The binder covered a surface of helices, strands and loops on an SMI1/KNR4 family protein from Streptomyces, where acidic side chains lay beside small nonpolar patches. All structures and outcomes described here were model predictions, and experiments might show otherwise.

Target sequence: MTAVTQLLDDIQERLTLLRRPVVADLERPGLPEDELRRMLGDVPDEVRDWFSWCNGTRRRAGQTVGDAAFIPGYIFPSASEARGVRRPGHRDLDAMGEWLPILLSASSDLYAAVWKGSAFVGVAGVLQGAETEIEFLTVEEMLRVQLAAFGSGAYFLDEGELEVDDDLLDDAYRQVTGREPLD

Starting binder sequence: GRRRRRERGRRVRRILRRNGLPVEIDDDGDWIVRAPASLFSEEDLADFDNDDPDFVTIPLFRR

Backbone model:
């Protein structure tokens, strides 16, 4: 059990306790190693752990955007979906290194793992129309912030929908990373 | 700047969530949401293609 897969299990438990429909739609376990290598090539261990834990979110008739979310506003993609998003490239991410998206959302905002050869660069927060920045040093760090957000109530239910309190999320970021949130 | 773009993304996603809009699969197999254009300001709509004056198609996964 790696730190990434352990934290993903913890987040799934939070979603289960909040009765989020997405739990039933996570395609788990993910892809075996030989299939991951064939589909994604050589990727960092944390990216391999990510897609070995889950290969995306099953589409279901009548499913809403809120039903599908793994964290507020973001959906866990399959390896195939991630590769499809990666294929046309992205100016800022391409300049930073090799990359693959790990969380996708409407309006083309996403989180991407970024690396150069054997060196992990970080997890970039990509916001359409803004310069791309590294927000987390590792996938583990991102997941620790997200788990802290569930624990603090930064991620909360409002009228049956998973919402985010921006100030509490910034607090969780500071607490876990020791850094100020970007912008 | 970056803060404004983050706030826009969150606003778009909140609108989709709060209106309970279903996720659909388009002809290419991509996840989309078809939403009434009236739910969004012109500023929020600027980055989406619209081939129907009353609806927008918002991709969740775009190539």
């Amino acid at each position: 059990m790696t730190a990434v897969t352990q934290l993903l299990d913890d987040i799934q438990e939070r979603l289960t306790l909040l009765r989020r429909p997405v739990v039933a739609d996570l395609e788990r376990p993910g892809l075996p190693e030989d299939e991951l290598r064939r589909m994604l090539g050589d990727v960092p261990d944390e990216v391999r752990d990510w897609f070995s834990w889950c290969n995306g979110t099953r589409r279901r008739a009548g499913q809403t955007v809120g039903d599908a979310a793994f964290i507020p506003g973001y959906i866990f993609p399959s390896a195939s979906e991630a590769r499809g998003v990666r294929r046309p490239g992205h100016r800022d991410l391409d300049a930073m290194g090799e990359w693959l998206p790990i969380l996708l959302s409407a309006s083309s905002d996403l989180y991407a793992a970024v690396w150069k050869g054997s060196a992990f660069v970080g997890v970039a927060g990509v916001l359409q129309g803004a310069e791309t920045e590294i927000e987390f040093l590792t996938v583990e760090e991102m997941l620790r912030v997200q788990l802290a957000a569930f624990g603090s109530g930064a991620y909360f239910l409002d009228e049956g929908e998973l919402e985010v309190d921006d100030d509490l999320l910034d607090d969780a970021y500071r607490q876990v990373t020791g850094r100020e949130p970007l912008d | 700047g970056r803060r404004r773009r983050r706030e826009r993304g969150r606003r778009v996603r909140r609108i989709l969530r709060r209106n309970g809009l279903p996720v659909e699969i388009d002809d290419d197999g991509d996840w989309i949401v078809r939403a009434p254009a009236s739910l969004f300001s012109e500023e929020d709509l600027a980055d989406f293609d619209n081939d129907d004056p009353d609806f927008v198609t918002i991709p969740l996964f775009r190539r």

The 63-residue minibinder laid its arginine-rich helix against target residues including D109, E135, E163 and D166, while its strands and loops reached target R59, V65, I75 and E81. Each candidate carried mutations in the best binder so far, termed the template, and was compared with it.

## Candidate 1: R2Y and F61G

Binder R2, in the helix, lay against target L127, formed a salt bridge with E135 and hydrogen-bonded to the G125 and E131 backbones. Binder F61, in a loop, rested on target E81 and L104. Predicted binding improved under these mutations, and the candidate became the template. Binder Y2 kept the G125 bond, hydrogen-bonded to target E135 and contacted L127, E133 and L182, whereas G61 only grazed the target. A ring with a hydroxyl may have suited this partly nonpolar site, although neither mutation was tested alone.

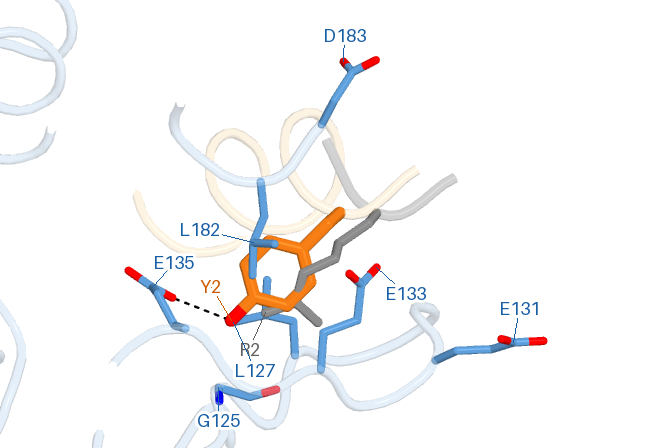
R2Y near target G125, L127, E135 and L182, with the old side chain gray, the new one orange and target residues blue. These views use one predicted model apiece and draw its polar contacts as dashes; the description keeps to bonds found in a majority of the models.

## Candidate 2: G1S and D30G

Binder G1, at the terminus, brushed target A130, and binder D30, in a strand, brushed target R59. With these mutations the complex was predicted to form more readily, and both were carried forward. Binder S1 lightly touched target A130 and D183, and G30 made no lasting contact. These contacts did not explain the gain.

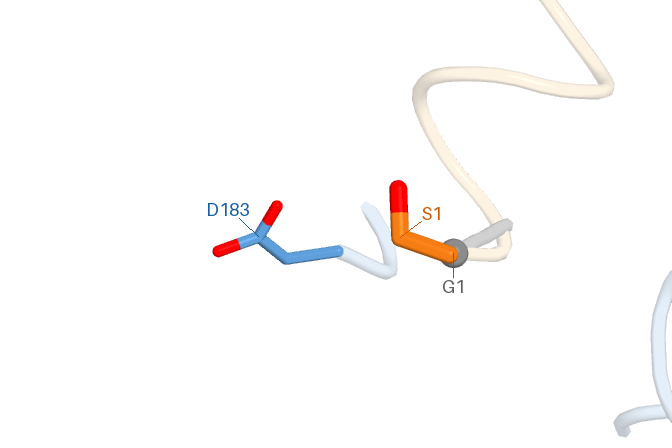
G1S beside target D183.

## Candidate 3: W31F and I58F

In the binder's strands, W31 lay against target R59, I75 and E81 and hydrogen-bonded to E81, while I58 contacted target S107. The model indicated that these mutations would leave binding about the same, so the template was retained. Binder F31 lost the hydrogen bond but added target L104, and F58 added target A106. The extra packing may have offset the lost bond.

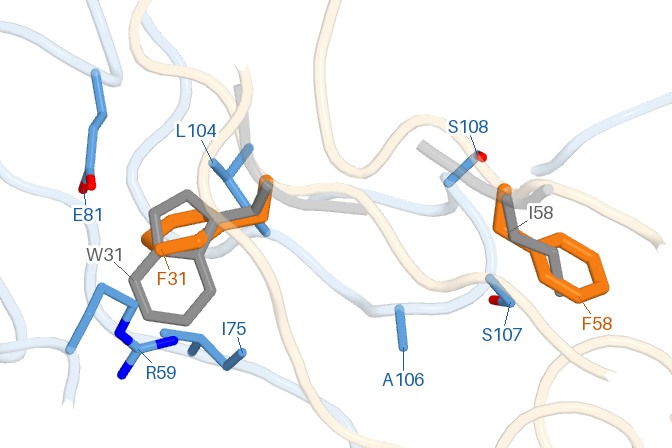
W31F and I58F among target R59, I75, E81, L104, A106 and S107.

## Candidate 4: I25F and W31E

Binder I25, in the first strand, and W31 both rested on target R59, with W31 also covering I75 and E81. The prediction for this pair was that binding fell sharply. Binder F25 had no stable contact, and E31 formed a salt bridge with target R59 but left I75 and E81. The charge pair apparently could not replace the lost packing.

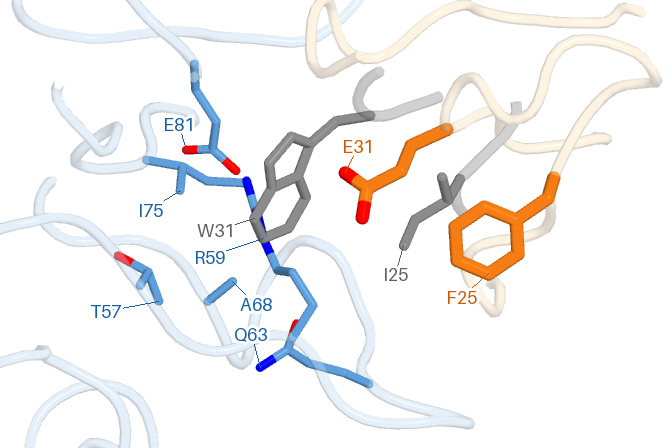
W31E and I25F near target T57, R59, I75 and E81.

## Candidate 5: L21K and G30S

Binder L21, in the loop after the helix, shared a backbone hydrogen bond with target V65, while G30 had no persistent contact. Predicted binding was severely impaired under these mutations. The binder shifted on the target, and neither new residue held a contact. Loss of the backbone pairing may have contributed, but G30S could also have been responsible.

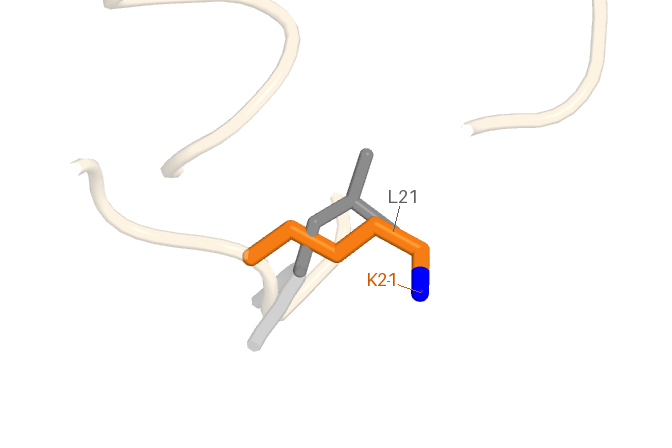
L21K, with the old binder laid onto the new pose and no target residue close enough to draw.

## Candidate 6: R3I and R63N

Binder R3, in the helix, formed salt bridges with target D170 and D183, whereas the terminal R63 had no regular partner. The mutated binder was expected to form its complex far less readily. Binder I3 only grazed target D183, N63 grazed S108, and binder Y2 lost target G125 and L127. Removing a positive charge beside two aspartates plausibly loosened this end of the helix.

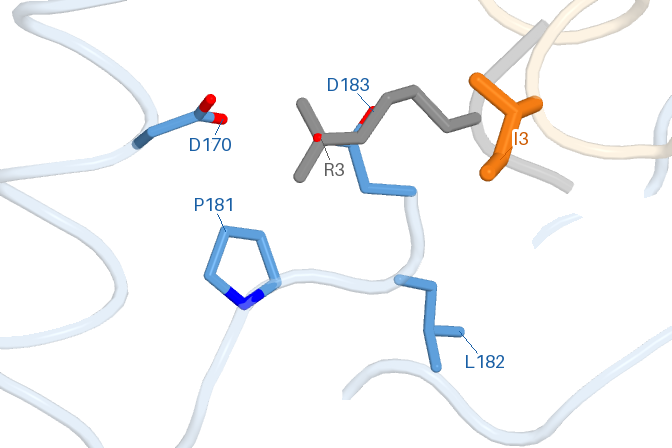
R3I near target D170 and D183.

## Candidate 7: Y2E and W31F

Binder Y2 sat among target G125, L127, E133, E135 and L182, and binder W31 spanned target R59, I75 and E81. According to the model, these mutations would greatly compromise binding. The binder could not be placed reliably, so no new contacts could be assigned. Because W31F had been tolerated alongside I58F, a glutamate introduced near the target's own glutamates was the likelier cause.

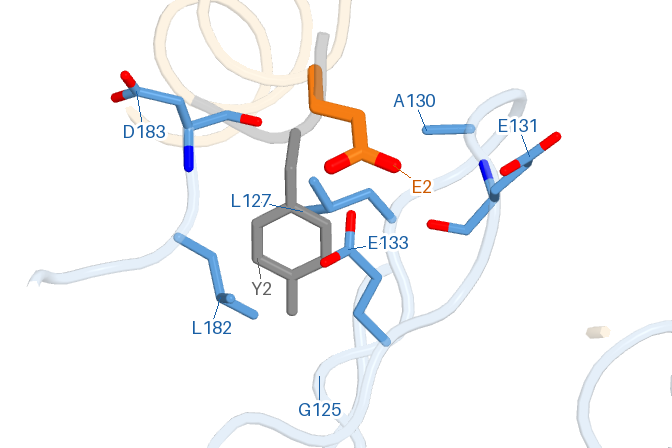
Y2E with target G125, L127, E131, E133 and L182.

## Candidate 8: R8Q and R14M

In the binder's helix, R8 brushed target S107 and Q128, while R14 formed a salt bridge with target E163 and hydrogen-bonded to the V164 backbone. The computed verdict was that binding went down. Binder Q8 kept no contact, and M14 scarcely reached target E163. Losing the salt bridge probably mattered, although both mutations removed positive charge facing an acidic target.

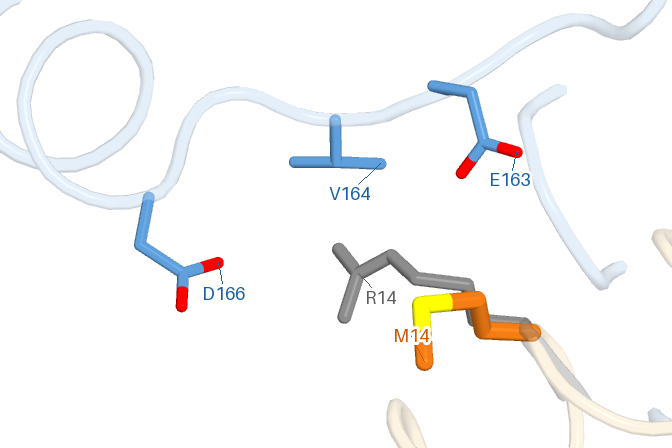
R14M near target E163, V164 and D166.

## Candidate 9: G9R

Binder G9, in the helix, lightly touched target S107 and D109. Predicted binding was strongly impaired under this single mutation. Binder R9 gained a salt bridge with target D109, a hydrogen bond to the S107 backbone and contact with L127 and Q128. However, binder Y2 lost packing against target G125, R3 its salt bridge to D183, and V12 its packing against S107. The long side chain may have wedged the helix out of its seat.

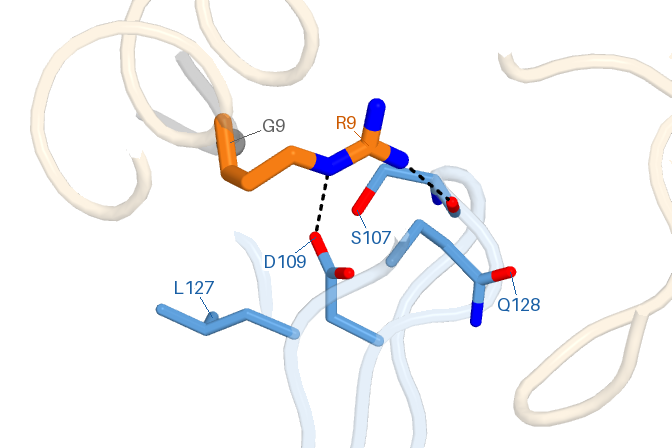
G9R among target S107, D109, L127 and Q128.

## Candidate 10: V12S and R63T

Binder V12, in the helix, rested on target S107, and R63 had no lasting contact. After these mutations the complex was predicted to form much less readily. Binder S12 only skimmed target S107, T63 skimmed H90, and binder P59 lost its backbone hydrogen bond to target S108. The smaller, polar serine may have supported this region poorly, although R63T was not excluded.

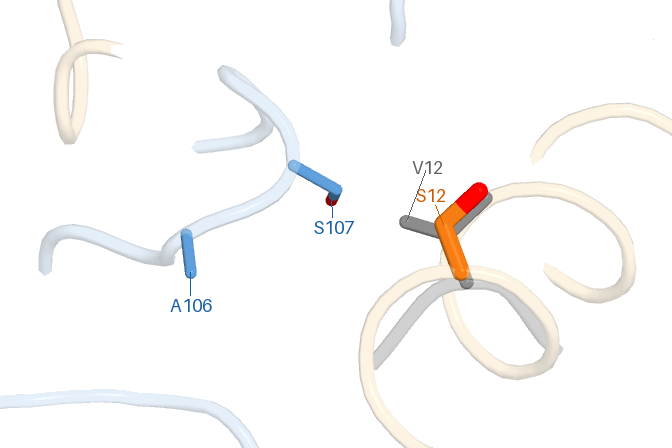
V12S beside target A106 and S107.

## Candidate 11: Y2H and G61Y

Binder Y2 hydrogen-bonded to target G125 and E135, while G61 grazed the surface around target V85 and L104. The model suggested that these mutations would badly compromise binding. Binder H2 still contacted target L127, E133 and L182, but traded both hydrogen bonds for one to the E131 backbone. Binder Y61 settled against target V85 and L104. The shorter reach of histidine, renewed bulk at position 61, or both could have explained the loss.

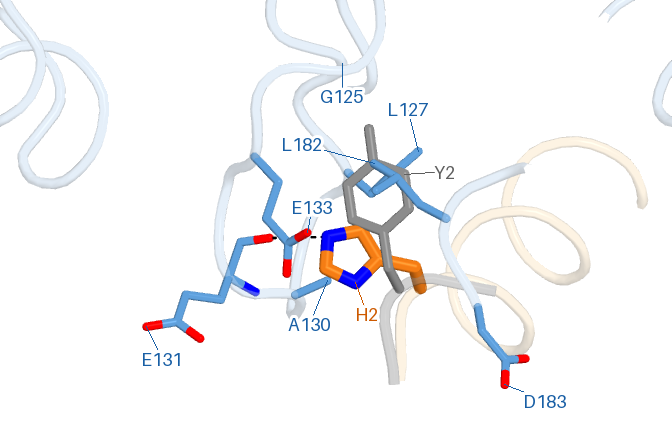
Y2H near target G125, L127, E131, E133 and L182.

## Candidate 12: Y2F and L60V

Binder Y2 bonded to target G125 and E135 through its side chain, and binder L60, in a loop, lay against target I75, S105 and A106. Here the prediction was that binding dropped steeply. Binder F2 kept much of the packing but neither hydrogen bond, and V60 no longer reached target I75. Either the missing hydroxyl or the shortened side chain could have been costly.

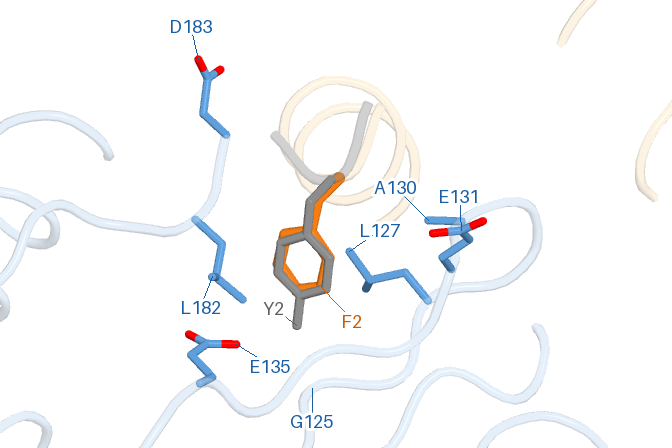
Y2F near target G125, L127, E135 and L182.

## Candidate 13: L21M

Binder L21 met target V65 through a hydrogen bond between their backbones. Predicted binding improved under this mutation, and the candidate became the template. Binder M21 preserved that bond, while binder R6 exchanged a salt bridge with target D170 for a hydrogen bond to the L182 backbone. The contacts offered no clear explanation for the gain.

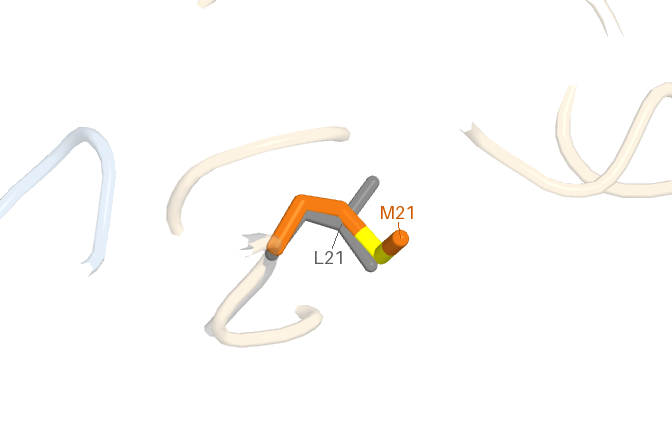
L21M, with no target residue close enough to draw.

## Candidate 14: Y2E and W31F

This pair was revisited in the template carrying M21, where binder Y2 still bonded to target G125 and E135, and W31 covered target T57, R59, I75 and E81. The complex was again predicted to form far less readily. Binder E2 lost both hydrogen bonds and lay near the negatively charged target E133, while F31 retained only R59 and E81. Charge repulsion probably compounded the lost contacts.

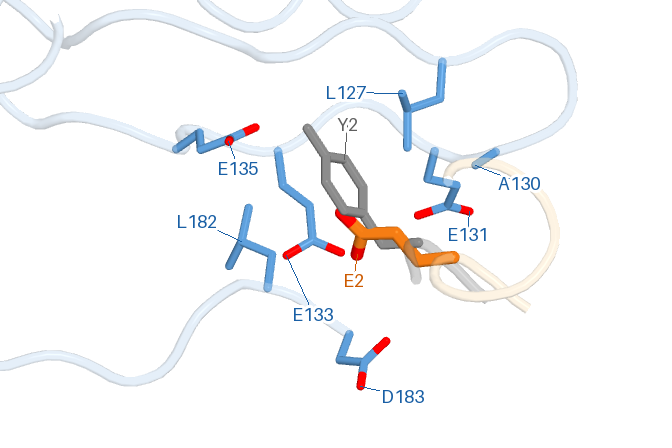
Y2E near target L127, E133, E135 and L182.

## Candidate 15: V23S and P59L

Binder V23, in a loop, lay against target Q63 and V65 and paired with the Q63 backbone. Binder P59, in a strand, made a backbone hydrogen bond to target S108. These mutations were expected to compromise binding severely. The binder shifted, S23 lost its contacts, L59 merely brushed target S108, and binder M21 separated from target V65. Either mutation may have disturbed the backbone pairings that positioned the binder.

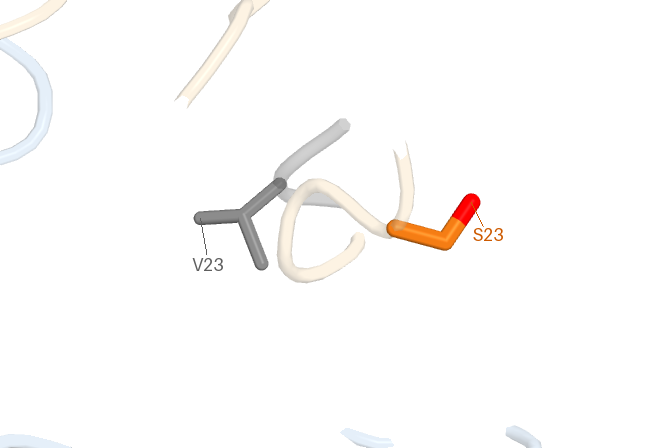
V23S, with the old binder laid onto the new pose and no target residue close enough to draw.

## Final design and target preferences

Candidate 13, carrying G1S, R2Y, L21M, D30G and F61G, was the best overall. Its predicted binding was far better than that of the starting binder, and its interface was modelled with confidence.

Final binder sequence: SYRRRRERGRRVRRILRRNGMPVEIDDDGGWIVRAPASLFSEEDLADFDNDDPDFVTIPLGRR

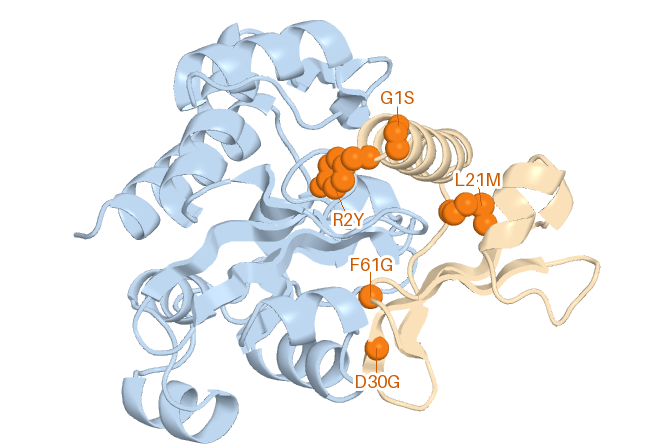
The final complex, with the target pale blue, the binder pale orange and side chains that differ from the start as orange spheres.

Most mutations were tested in pairs, so preferences at individual positions remained inferences. The predictions favored tyrosine at binder position 2, packing against target L127 and L182 while hydrogen-bonding to G125 and E135. They favored a basic helix, with R3, R10, R13, R14 and R17 facing target D183, D166, D109 and E163, and glycine at binder position 9.

Elsewhere, the favored designs had an aromatic residue at binder position 31 over target R59, I75 and E81, and nonpolar side chains at binder positions 12, 21, 23, 25 and 60. Backbone hydrogen bonds joined binder M21, V23 and P59 to target V65, Q63 and S108, respectively. The predictions argued against glutamate at binder positions 2 and 31, arginine at 9, removal of the helix's salt bridges, and polar replacements at 12, 21 and 23.